Student: Which surface of the target, a bacterial ribonuclease P protein component, does this nanobody cover? Here are the sequences.

Target: MKKEYRVRKHREFDRIIHAGAKVKTPHYTIYVEKAEGQPHARIGLAVSKKNGNAVTRVRIKRQVRAMVSRHFDGKPRLNLIIVIRPSFSPSQKQGNEEELAKALAQIKDTAIE

Starting nanobody: QVQLQESGGGLVQPGGSLRLSCAASGTTLSTNTMGWYRQAPGKERELVASISSSGTTMYAESVEGRFTISRDNVKNTLYLQMNSLKPEDTAMYYCRDYTTKSWGQGTQVTVSS

Predicted starting complex, target first:
Amino acid sequence: MKKEYRVRKHREFDRIIHAGAKVKTPHYTIYVEKAEGQPHARIGLAVSKKNGNAVTRVRIKRQVRAMVSRHFDGKPRLNLIIVIRPSFSPSQKQGNEEELAKALAQIKDTAIE
Amino acid sequence: QVQLQESGGGLVQPGGSLRLSCAASGTTLSTNTMGWYRQAPGKERELVASISSSGTTMYAESVEGRFTISRDNVKNTLYLQMNSLKPEDTAMYYCRDYTTKSWGQGTQVTVSS
């Protein structure tokens, strides 16, 4: 996932979480905000400290970024914050990816309209 | 020919509840992504809630925790349970089938003392 597509500032995370529409799945909570003034999507990831130590959380972020890159083209003008819930297990790769892909498809279908 | 018919709107006091229904014909709701939108006078139509074919739900922040989207596959009907209604929930509510790109005609919800 290209650096320009990342939400990095703490203030942006807080704004999107408070204002955005919410999608809940068993292992993710995804906040979605329309962003009419930007050329492409911006995506931030948050991993709960309950998911493990810093090394584990970095590995989880890498797995999820790869899945986002495969299933979300970045063209919609949206801000997304993907919160990986404590129930997430990195060993469940296929299930994790299918769950995320379905949520992203729903977001693309509903938030762009 | 897809037809979506909303019902269940009306006049209700703040704090009250309503259940909206959207009966579908010419399409099968269980396989479609469906949603509820609303439009208040002088405002743009906005997403209220959506439900995917897999049952994943999405809610606008303004209604999260108060409204519940669901469907009955036997009756081929989409529902919106609206609790703790506020004056700002006053709007025309529309059923949307994202798969067939169909809209209902709407049902009026008025929250007033």

Tutor: It covers the target's last helix, around Q106 to T110, the tail beyond it, and the neighbouring strand from A21 to K24. Numbering is sequential along each chain, not by an antibody scheme. All structures and binding effects here are computed, not measured. Each round makes one swap in the reference, the best design so far.

Student: First comes M to W at position 58. This CDR2 methionine rests against the target's A21, V23, V32 and I107. What does the swap do to binding?

Tutor: Predicted binding becomes much weaker, and no reliable pose emerges. A rigid indole probably cannot settle into this hydrophobic patch as flexible methionine does.

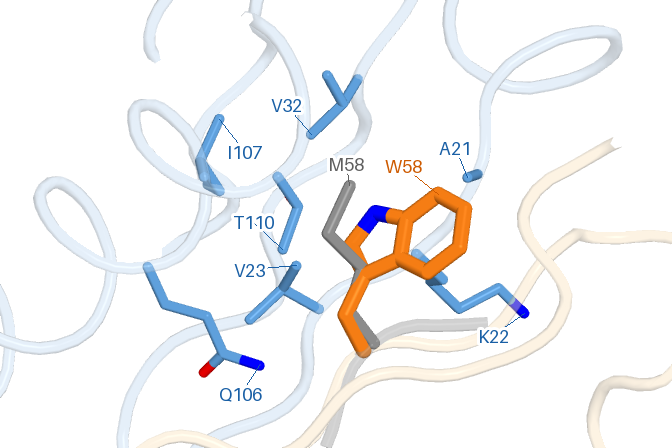
M to W at position 58 near target A21, V23, V32 and I107, with the old side chain gray, the new one orange and target residues blue. The close-ups each come from a single predicted structure, whose polar contacts are dashed; only those that persist from model to model count as bonds in the text.

Student: In CDR3, Y98 lies against the target's D109, T110 and E113. Would Y to R at position 98 help or hurt?

Tutor: It is predicted to hurt badly. Arginine might seem suited to those acidic neighbours, but without a dependable pose, no contacts explain the loss.

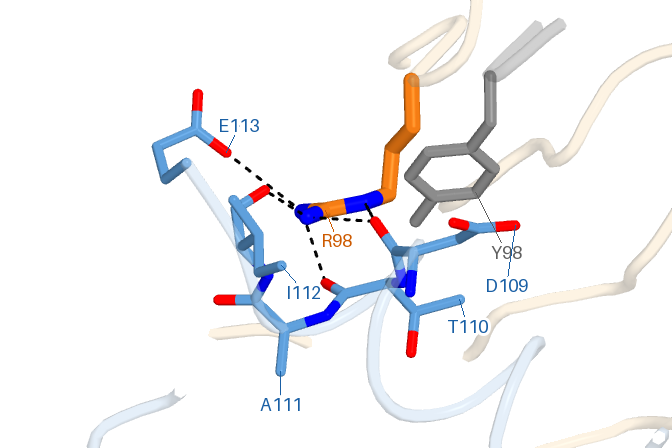
Y to R at position 98, with target D109, T110 and E113.

Student: Is S to R at position 52 deleterious? That CDR2 serine touches the target's Q106.

Tutor: Yes, severely so in the prediction, which leaves the binder's placement uncertain. There may be no room for a long side chain against the helix.

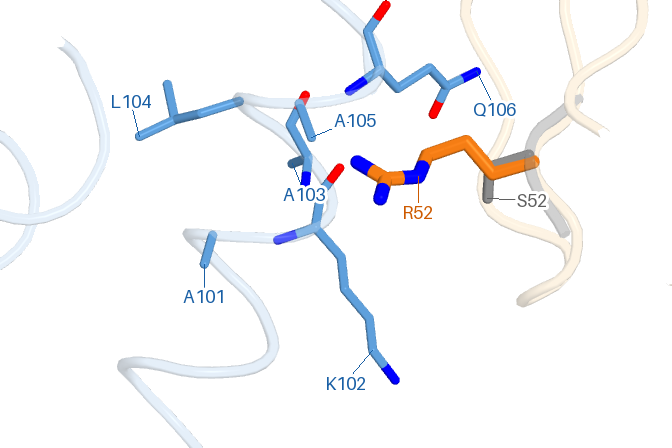
S to R at position 52, laid onto the reference's pose, with target K102, A103 and Q106.

Student: What follows from M to S at position 58, on the patch of target A21, V23, V32 and I107?

Tutor: Computed binding is far weaker, again without a trustworthy pose. Serine presumably leaves the patch unfilled. Together with tryptophan, that suggests both size and hydrophobicity matter.

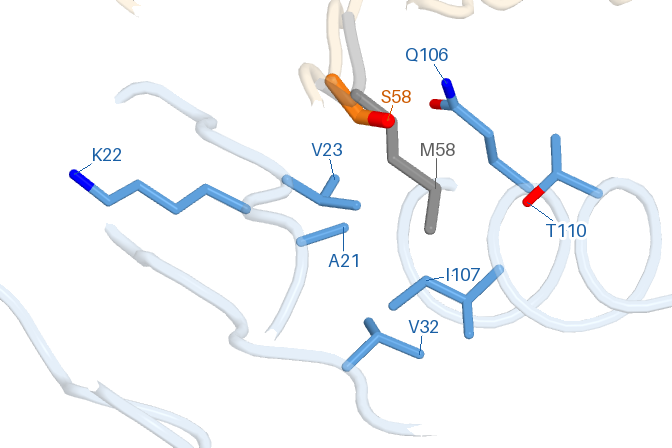
M to S at position 58, with target A21, V23, V32 and I107.

Student: T56 in CDR2 packs against the target's Q106 and hydrogen-bonds to it through the backbone. Does T to S at position 56 help or hurt?

Tutor: It hurts predicted binding. The backbone bond survives but the packing goes, so threonine's methyl group was probably useful.

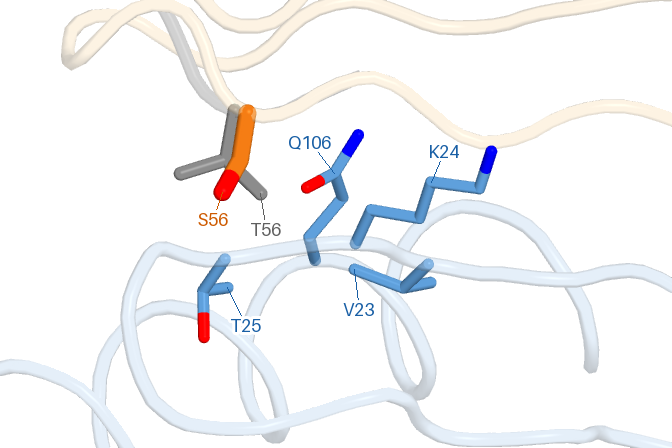
T to S at position 56, with target V23, T25 and Q106.

Student: R96 in CDR3 forms a salt bridge with the target's E113. Is R to F at position 96 harmful?

Tutor: No, it is predicted to be about neutral. Phenylalanine packs against E113 instead. The binder's T33 gains a hydrogen bond to target D109, while its Y37 loses one to the backbone of T110. Such trades may cancel. The starting design remains the reference.

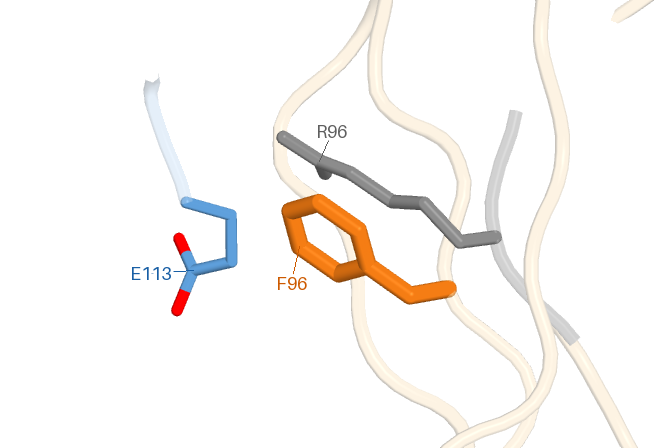
R to F at position 96, with target E113.

Student: How does T to L at position 56 affect binding, given threonine's packing and backbone bond with target Q106?

Tutor: Modelled binding becomes stronger, and this is the new reference. Leucine keeps both interactions and also reaches the target's V23, T25 and A103. A larger nonpolar side chain seems to fill the space between strand and helix, which fits serine's result too.

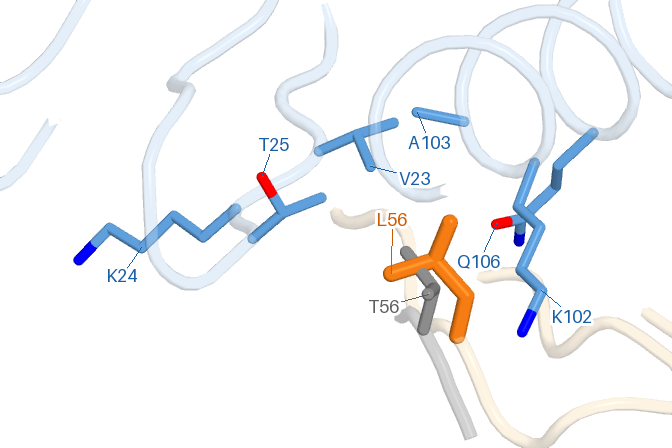
T to L at position 56, with target V23, T25, A103 and Q106.

Student: Next door, T57 only grazes the target's K22, V23, K24 and Q106. Would T to L at position 57 help or hurt?

Tutor: It is predicted to help, so the reference now carries both leucines. L57 stays just as peripheral, and the binder's M58 loses a contact with target T110. The contacts do not explain this gain.

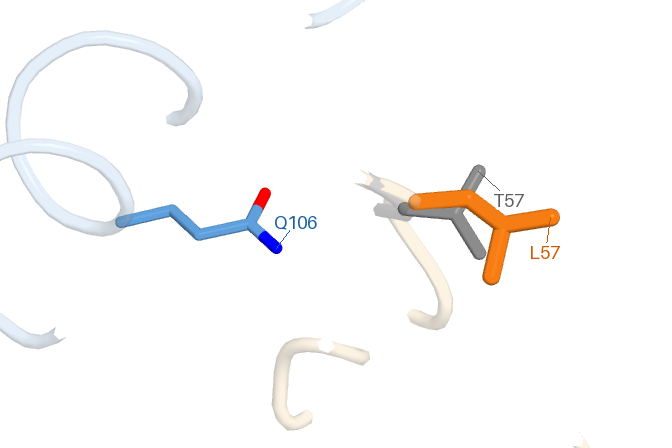
T to L at position 57, with target Q106.

Student: Is S to D at position 54 detrimental? This CDR2 serine hardly reaches the target's K102.

Tutor: No, it is roughly neutral in the model, and is not kept. Aspartate touches K102 but forms no salt bridge. Opposite charges at an exposed edge may gain little over contact with water.

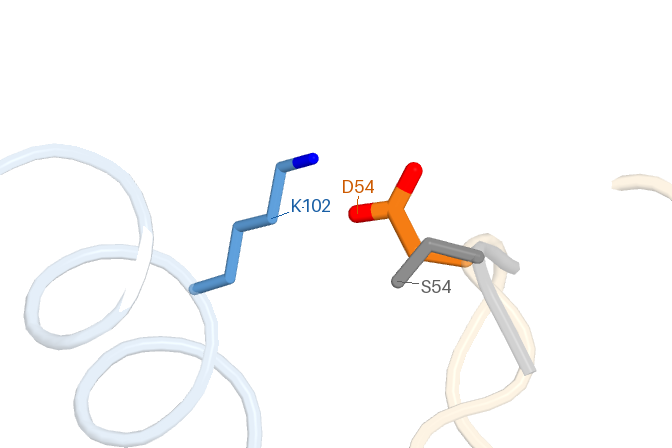
S to D at position 54, with target K102.

Student: S50 in CDR2 hydrogen-bonds to the target's Q106 and touches T110. What is the consequence of S to Y at position 50?

Tutor: Binding is expected to be much weaker, and the model finds no convincing pose. The ring likely crowds the helix where serine fits closely.

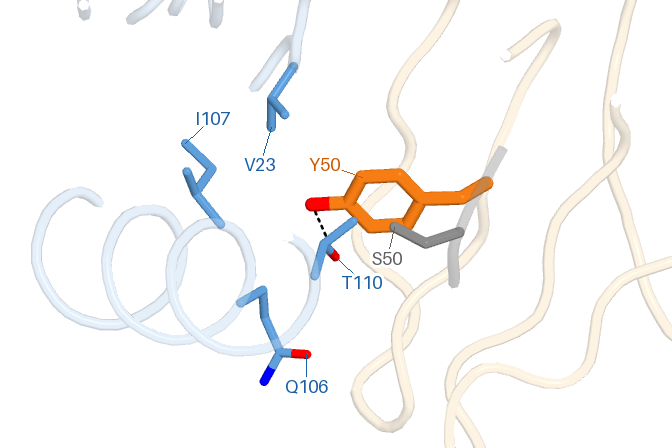
S to Y at position 50, with target Q106, I107 and T110.

Student: And S to Y at position 52, where serine sits against target Q106: help or hurt?

Tutor: It hurts greatly, by the prediction. Tyrosine touches the target's Q106, I107 and T110, but the binder loses the hydrogen bonds from Y37 to T110 and from S50 to Q106, plus L56's contact with T25. The added bulk appears to push its neighbours out of place.

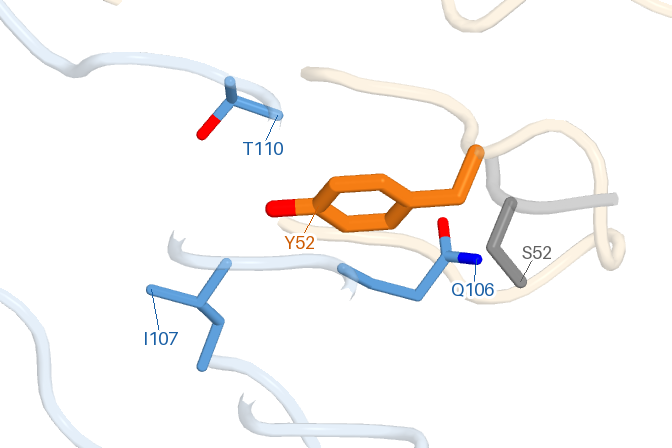
S to Y at position 52, with target Q106, I107 and T110.

Student: Y98 now packs against the target's D109 and E113. Is Y to N at position 98 deleterious?

Tutor: No, it is predicted to be advantageous, and joins the leucines in the reference. Asparagine touches only D109, and the binder's Y37 and R96 let go of E113. In the framework, however, Y37 and R45 now meet target I112, and E44 forms a salt bridge with target K34. The smaller residue may let the target's tail settle against the framework.

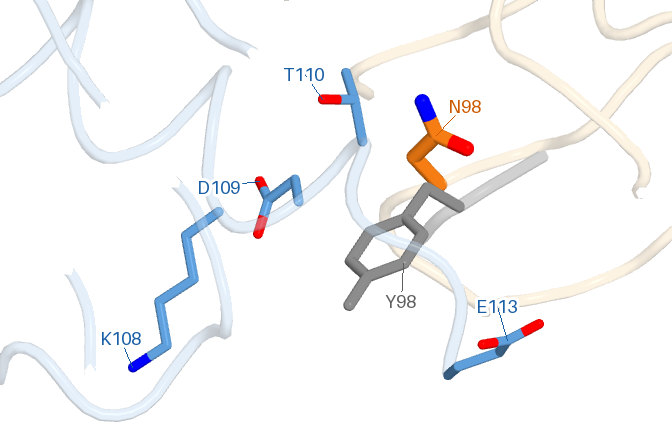
Y to N at position 98, with target D109, T110 and E113.

Student: From that asparagine on target D109, what does N to H at position 98 do?

Tutor: Predicted binding weakens, so asparagine stays. Histidine packs against D109 and T110 and hydrogen-bonds to the backbone of D109, but the binder's R96 loses its own bond to that backbone. Like tyrosine and arginine, histidine may be too large here.

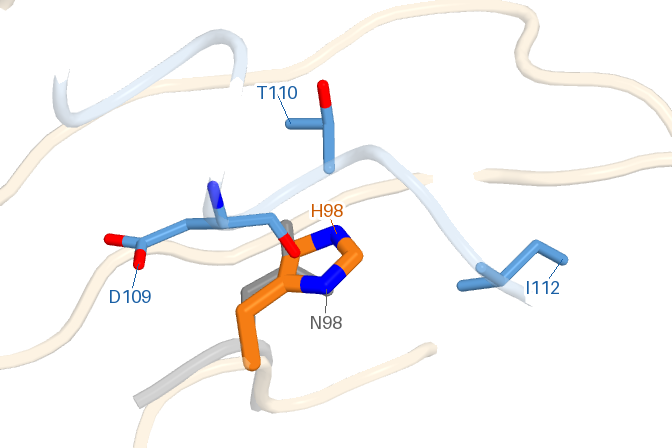
N to H at position 98, with target D109, T110 and I112.

Student: Would S to V at position 52, again replacing the serine against target Q106, help or hurt?

Tutor: It hurts in the model, though less than arginine or tyrosine did. Valine still touches Q106, and the binder's T33 gains a hydrogen bond to D109, so the contacts show no clear cause. Even a small branched residue may be a tight fit.

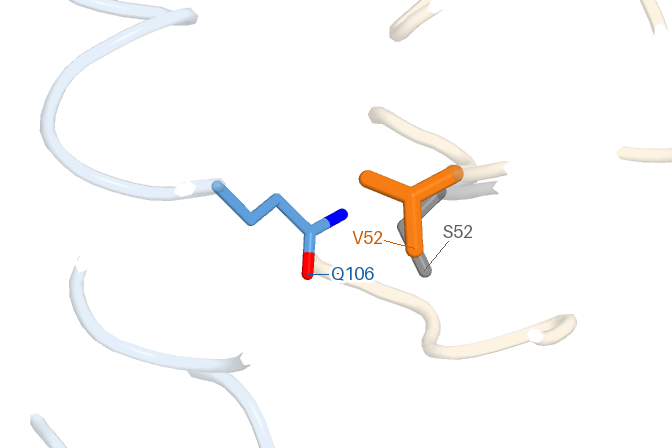
S to V at position 52, with target Q106.

Student: Y59 in CDR2 makes a backbone-to-backbone hydrogen bond with the target's K22. Does Y to L at position 59 damage binding?

Tutor: No, the predicted effect is about neutral, and tyrosine stays. Leucine keeps that bond, which needs no particular side chain. The binder's E61 loses a salt bridge to K22, while S50 gains a hydrogen bond to T110.

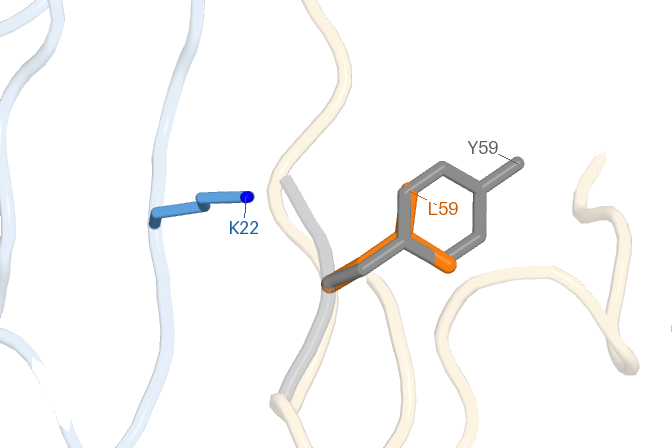
Y to L at position 59, with target K22.

Student: What happens with S to H at position 50, replacing the serine that hydrogen-bonds to target Q106?

Tutor: Computed binding becomes far weaker. Histidine bonds to Q106 and D109 and packs against Q106 and T110, but the binder's R96 loses its bond to D109's backbone and N98 changes its hold on D109. As with tyrosine, a ring probably disturbs the close fit, despite the extra contacts.

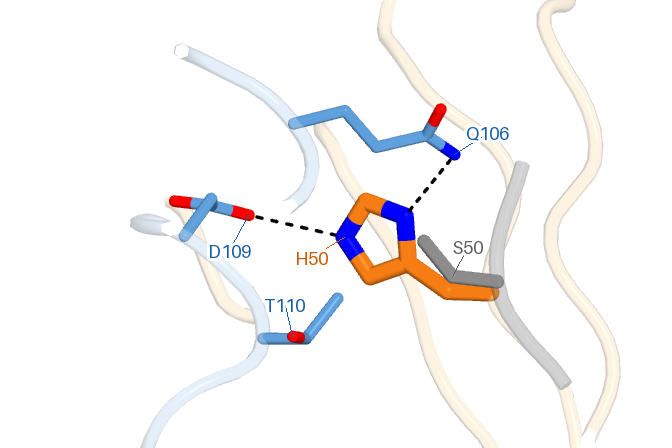
S to H at position 50, with target Q106, D109 and T110.

Student: Which design is best overall?

Tutor: The one with L56, L57 and N98. It is predicted to bind far better than the start, with a confidently modelled interface.

Final nanobody: QVQLQESGGGLVQPGGSLRLSCAASGTTLSTNTMGWYRQAPGKERELVASISSSGLLMYAESVEGRFTISRDNVKNTLYLQMNSLKPEDTAMYYCRDNTTKSWGQGTQVTVSS

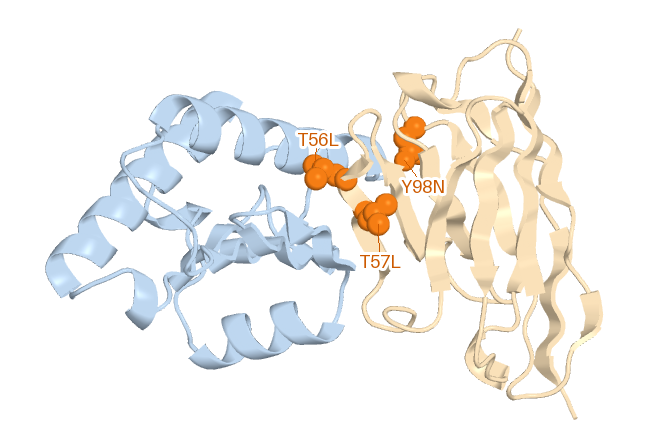
The final complex, with the target pale blue, the binder pale orange and the side chains that differ from the start as orange spheres.

Student: So what does this target want from a binder?

Tutor: The predictions favor nonpolar side chains of moderate size between its strand and helix: methionine at binder position 58, against A21, V23, V32 and I107, and leucine at 56, against V23, T25, A103 and Q106. Leucine is also favored at 57, for unclear reasons.

Facing target Q106, they favor small serines at 50 and 52. Beside target D109, compact asparagine does best at 98, with the binder's framework covering I112. Position 59 contributes a backbone bond to target K22, while positions 54, 59 and 96 each tolerate the swap tried.

The predictions argue against bulk at 50, 52 and 98, serine at 56 or 58, and tryptophan at 58. Extra contacts or an opposite charge alone do not assure a predicted gain.